User: The target is the Halobacterial output domain-containing protein from Haloferax: MPAEKVPLSIAVVEAVADAQRLDPLNLPAPLTDAVDPDALDALFRNGTGHVSFDYCGNKVTAGADGSVEVTPLKEV

The starting binder is an antibody Fv: VH: QVQLQQSGAELVRPGTSVKMSCKAAGYTSTALILGWIKQRPGHGLEWIGDISVDQGRTNYNEKFKVKATLTADTSSVTAYMQLSSLTSEDSAIYYCTRTYGTAFFYWGQGTLVTVSA VL: DIVMTQSPSSLAMSVGQKVTLSCKSSQSIINFPFQKNALAWYQQKPGQSPKMLVYFASNRHSGVPDRFIGSGSGTDFTLTISSVQAEDLADYFCQQGYSRPFTFGAGTKLELK

Where does it sit?

Model: It covers a hydrophobic patch around target I10, V13, P24 and L25, bordered by the acidic E4, E14, D18 and D23. The structures and binding effects here are computed, so experiments could show something different. HC and LC mark the binder's heavy and light chains, each numbered sequentially. Every variant is compared with the template, the best design so far.

User: What does HC A to S at position 31 do?

Model: Predicted binding is about the same, so alanine stays. Serine turns packing against target D18 into a hydrogen bond, which may only repay the cost of displacing water.

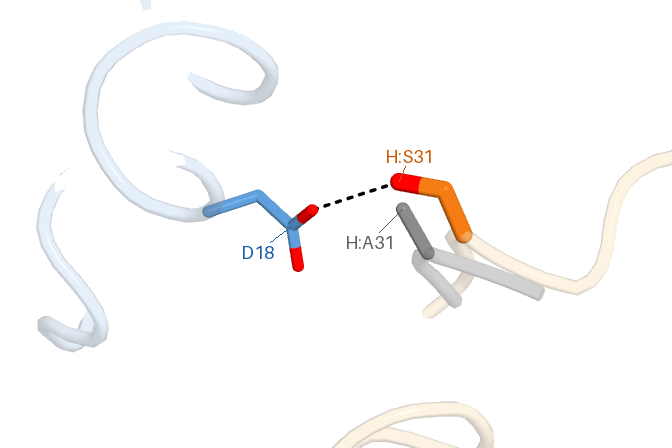
HC A to S at position 31 beside target D18, with the old side chain gray, the new one orange and the target blue. Throughout, dashed lines are the polar contacts of just the one model drawn; the discussion ignores those that don't recur across predictions.

User: And HC Y to D at position 106 with LC F to S at position 34?

Model: The pair is predicted to weaken binding greatly and is dropped. In the template, HC Y106 rests on target E4 and hydrogen-bonds to the K5 backbone, while LC F34 covers target I10 and V13. The variant cannot be placed reliably, so lost aromatic packing and repulsion from target E4 are only possible explanations.

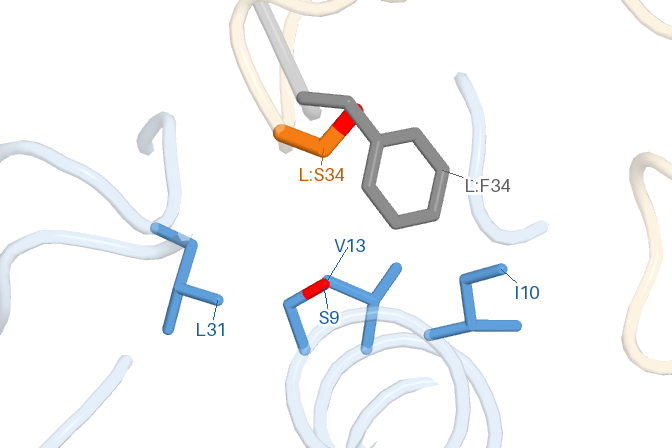
LC F to S at position 34, with target S9, I10, V13 and L31.

User: What about LC Q to G at position 35?

Model: Modelled binding hardly changes, and the template stands. Glutamine touches target P30 and hydrogen-bonds to T32. Glycine does neither, suggesting those contacts contribute little.

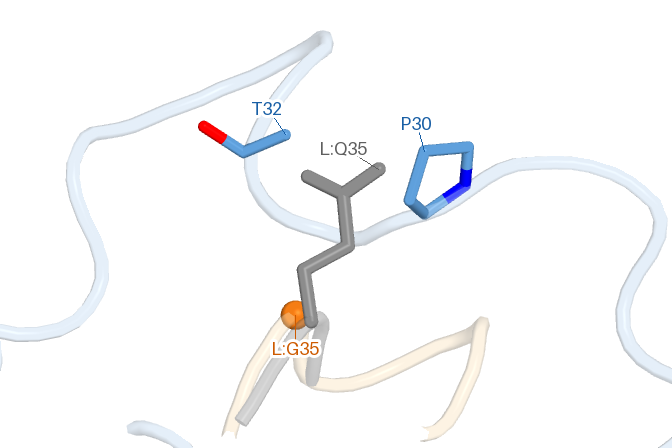
LC Q to G at position 35, with target P30 and T32.

User: How does LC P to M at position 33 fare?

Model: It is predicted to strengthen binding and becomes the template. Packing shifts from target V13 and L25 to L27, while the backbone hydrogen bond to L31 persists. The longer, flexible side chain may fit this loop better. LC F34 also gains target S9, although some contacts disappear, including the salt bridge from HC R57 to target D23.

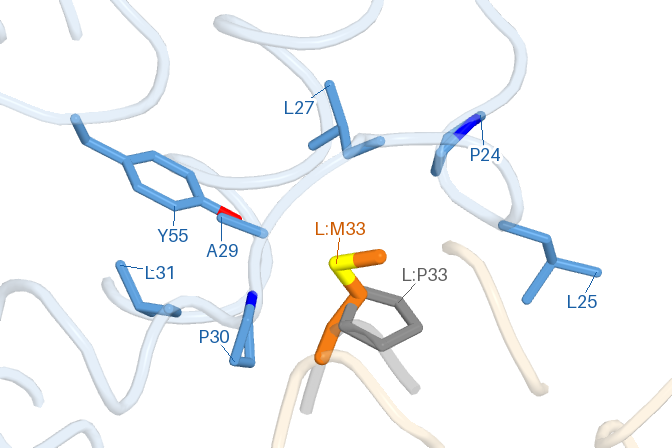
LC P to M at position 33, with target L25, L27 and L31.

User: On this template, what comes of HC A to S at position 31?

Model: No real change is predicted, so it is left out. Hydrogen bonding to target D18 again seems worth no more than alanine's packing.

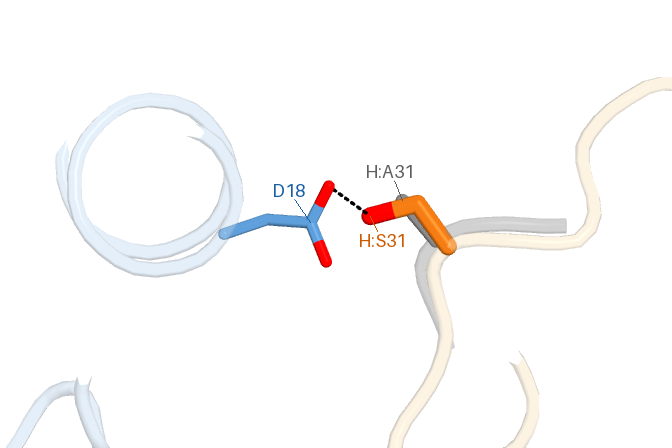
HC A to S at position 31, near target D18.

User: And HC G to I at position 101?

Model: This replacement is predicted to strengthen binding and is carried forward. Glycine makes no lasting contact, whereas isoleucine reaches target I10, V13 and P24. Its branched hydrocarbon probably fills space over the hydrophobic patch, outweighing a lost contact between HC F105 and target P7.

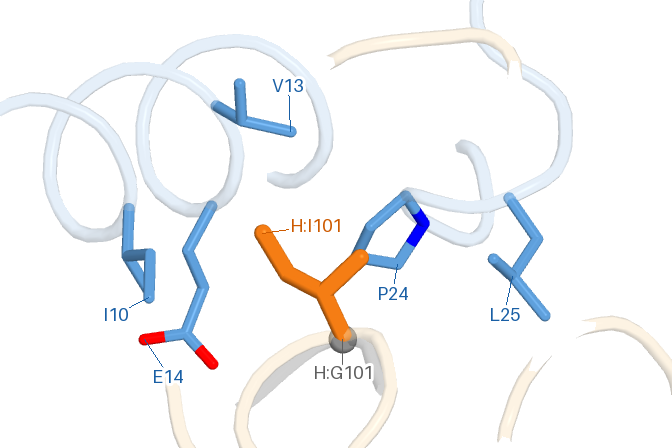
HC G to I at position 101, with target I10, V13 and P24.

User: With that isoleucine present, what about HC A to S at position 31?

Model: Binding is expected to stay level, and alanine remains. Serine makes the same trade of packing for a hydrogen bond at target D18.

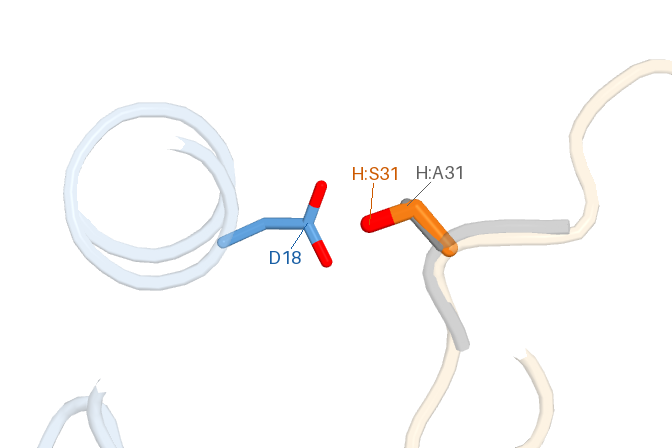
Target D18 beside HC A to S at position 31.

User: What follows from HC L to M at position 32?

Model: The prediction is essentially unchanged, as is the template. Neither side chain holds onto the target, and HC Y100 loses its packing against target E4 without evident cost.

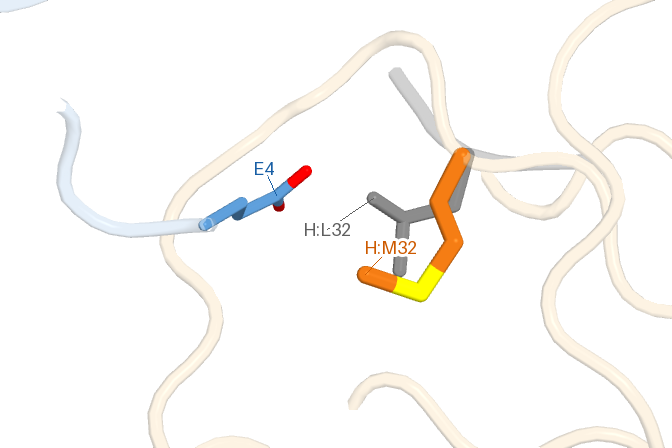
HC L to M at position 32, with target E4.

User: How about HC R to Q at position 57 with LC F to I at position 34?

Model: Together they are predicted to weaken binding, so neither is kept. HC R57 hydrogen-bonds to the target L22 backbone and lies against L22 and D23; the shorter glutamine loses all of this. LC I34 keeps target S9 and P37 but exchanges I10 and V13 for L31. Either replacement could be responsible.

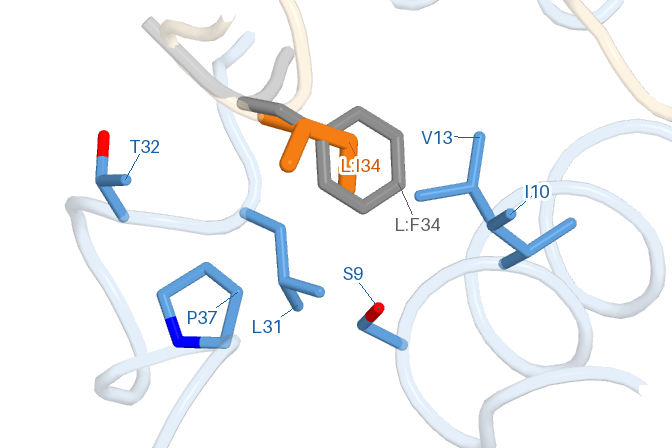
LC F to I at position 34, with target I10, V13, L31 and P37.

User: And HC R to Y at position 98?

Model: Tyrosine is predicted to weaken binding, so arginine stays. HC R98 forms salt bridges with target E4 and E14, while the neutral ring finds no stable partner. HC Y100 also loses its hydrogen bond to target E4. Positive charge appears to suit this acidic edge.

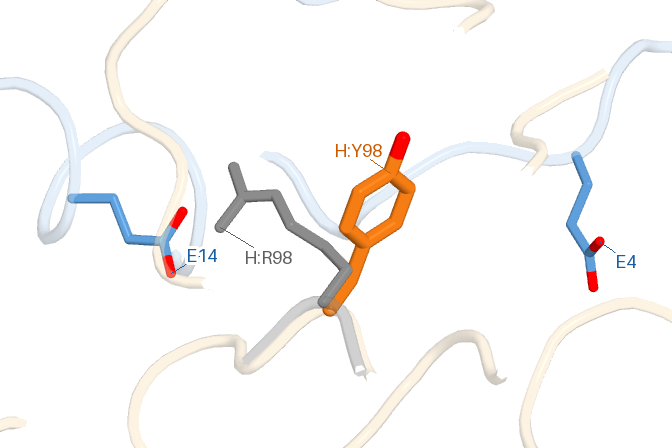
HC R to Y at position 98, with target E4 and E14.

User: What of HC I to H at position 33 with LC F to Y at position 34?

Model: This variant is predicted to weaken binding and is set aside. HC I33 sits against target P24, whereas histidine only grazes E14. LC Y34 adds a hydrogen bond to the target S9 backbone but loses P37, and HC R98 loses its salt bridge to target E14. Extra polarity may suit the patch poorly, though the two effects cannot be separated.

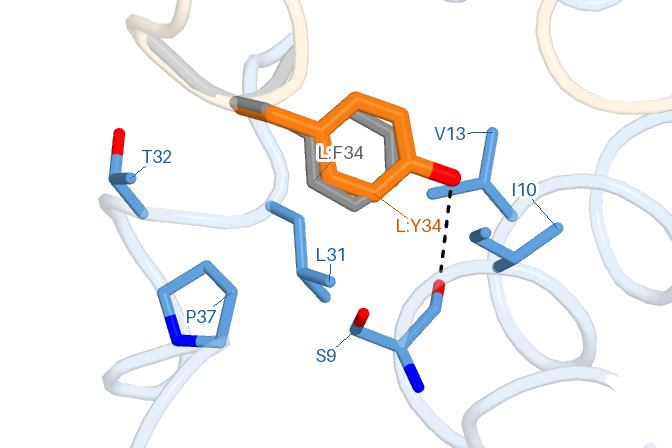
LC F to Y at position 34, with target S9, I10, V13 and P37.

User: What does LC Q to G at position 35 do on the current template?

Model: It leaves computed binding much the same and is not adopted. Here glutamine only leans on target T32, a contact that seems dispensable.

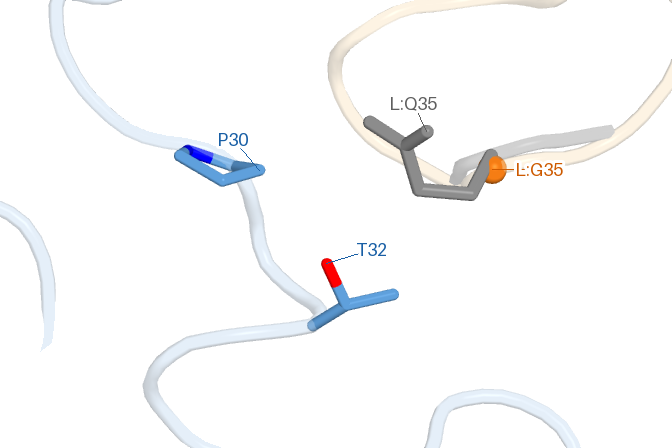
Target P30 and T32 beside LC Q to G at position 35.

User: And HC D to L at position 54?

Model: Little difference is predicted, so aspartate stays. Leucine removes a negative charge near target D18 but only brushes that residue. The repulsion may be mild to begin with.

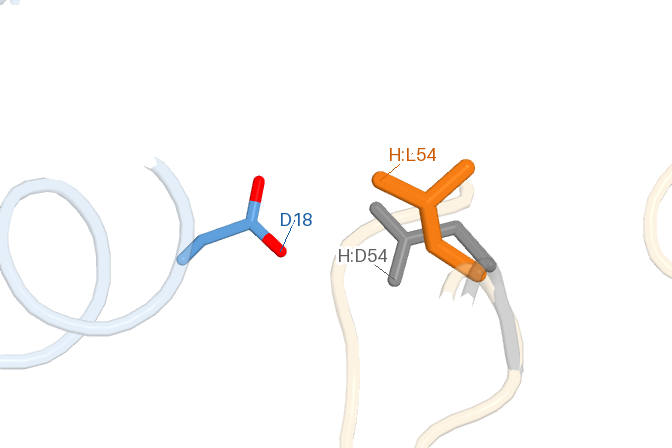
HC D to L at position 54, with target D18.

User: How does HC T to I at position 28 fare?

Model: It is neutral in the predictions, and the template holds. Threonine has no consistent contact, and isoleucine merely skims target E4 and D65, probably burying little surface.

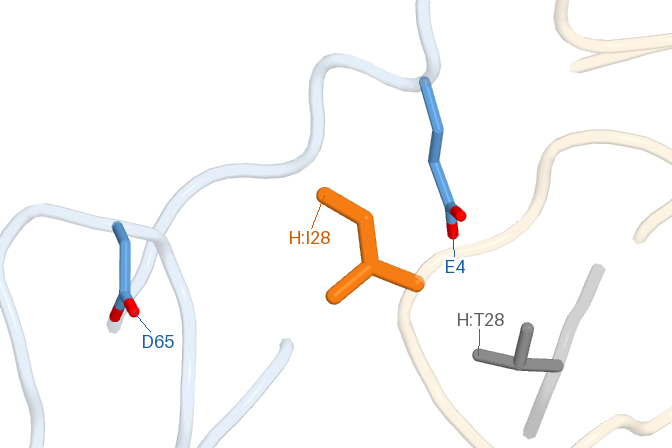
HC T to I at position 28 near target E4 and D65, with the old binder overlaid on the new pose.

User: What about HC R to A at position 57 with LC F to L at position 32?

Model: The combination is predicted to weaken binding and is discarded. Alanine gives up arginine's contacts with target L22 and D23. LC F32 lies across target P28, A29 and P30, while leucine makes only glancing contact with P30 and T32. Aromatic rings often stack well on proline, but either loss could matter.

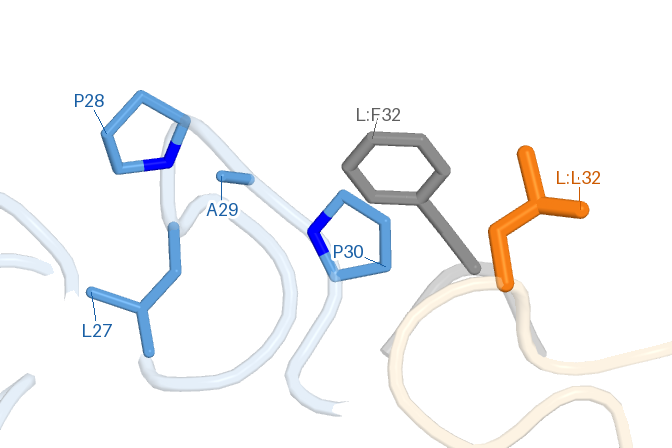
LC F to L at position 32, with target P28, A29 and P30.

User: And LC M to Q at position 33 with LC R to H at position 100?

Model: These are predicted to strengthen binding, and both enter the template. Glutamine keeps methionine's packing against target L25 and L27 and the backbone bond to L31. It loses the bond to target T32 but adds hydrogen bonds to the P24, L25 and L27 backbone, plausibly satisfying the loop's exposed polar groups. LC H100 trades a salt bridge with target D23 for packing against L25. Target D23 then hydrogen-bonds to HC N59, though it also lies near the like-charged HC D50. Neither replacement can be credited alone.

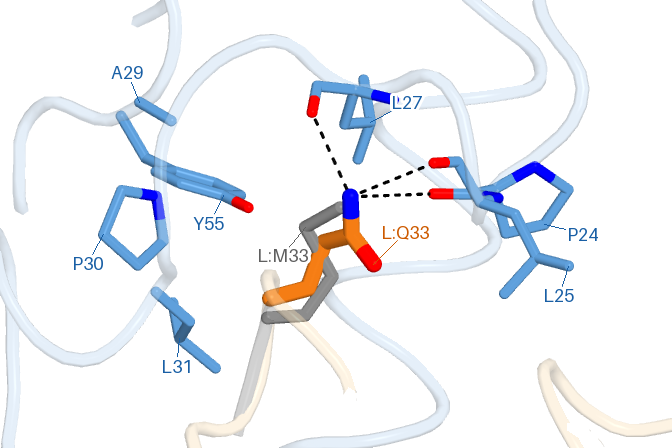
LC M to Q at position 33, with target P24, L25, L27 and L31.

User: Which design is best overall?

Model: The predictions favor this one: VH: QVQLQQSGAELVRPGTSVKMSCKAAGYTSTALILGWIKQRPGHGLEWIGDISVDQGRTNYNEKFKVKATLTADTSSVTAYMQLSSLTSEDSAIYYCTRTYITAFFYWGQGTLVTVSA VL: DIVMTQSPSSLAMSVGQKVTLSCKSSQSIINFQFQKNALAWYQQKPGQSPKMLVYFASNRHSGVPDRFIGSGSGTDFTLTISSVQAEDLADYFCQQGYSHPFTFGAGTKLELK

It carries HC G to I at position 101, LC P to Q at position 33 and LC R to H at position 100. Together they are predicted to strengthen binding greatly over the start, with a confidently modelled interface.

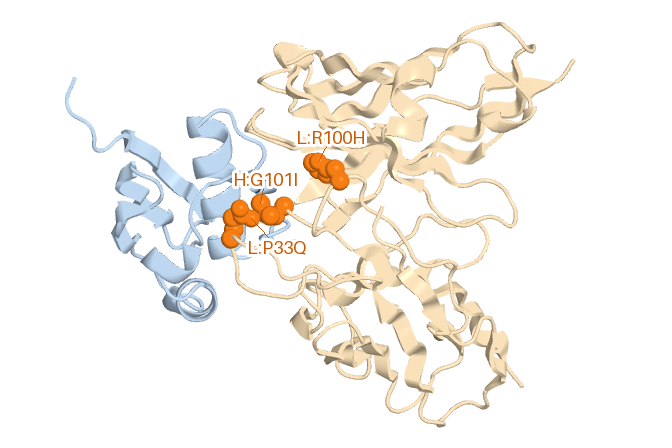
The final complex, with the target pale blue, the binder pale orange and side chains that differ from the start as orange spheres.

User: What does this target want from a binder?

Model: The predictions favor hydrophobic bulk over target I10, V13 and P24, especially isoleucine at HC 101, and a positive charge at HC 98 facing target E14. At LC 33 they favor a long side chain reaching target L27, with the best result from hydrogen-bonding glutamine accompanied by LC H100.

They also favor keeping HC I33, R57 and Y106 and LC F32 and F34, although that evidence comes only from paired replacements. Shrinking these side chains or making the hydrophobic ones more polar looks best avoided, as does neutralizing HC R98. The replacements at HC 28, 31, 32 and 54 and LC 35 make little predicted difference, even when they add a hydrogen bond or remove a like charge.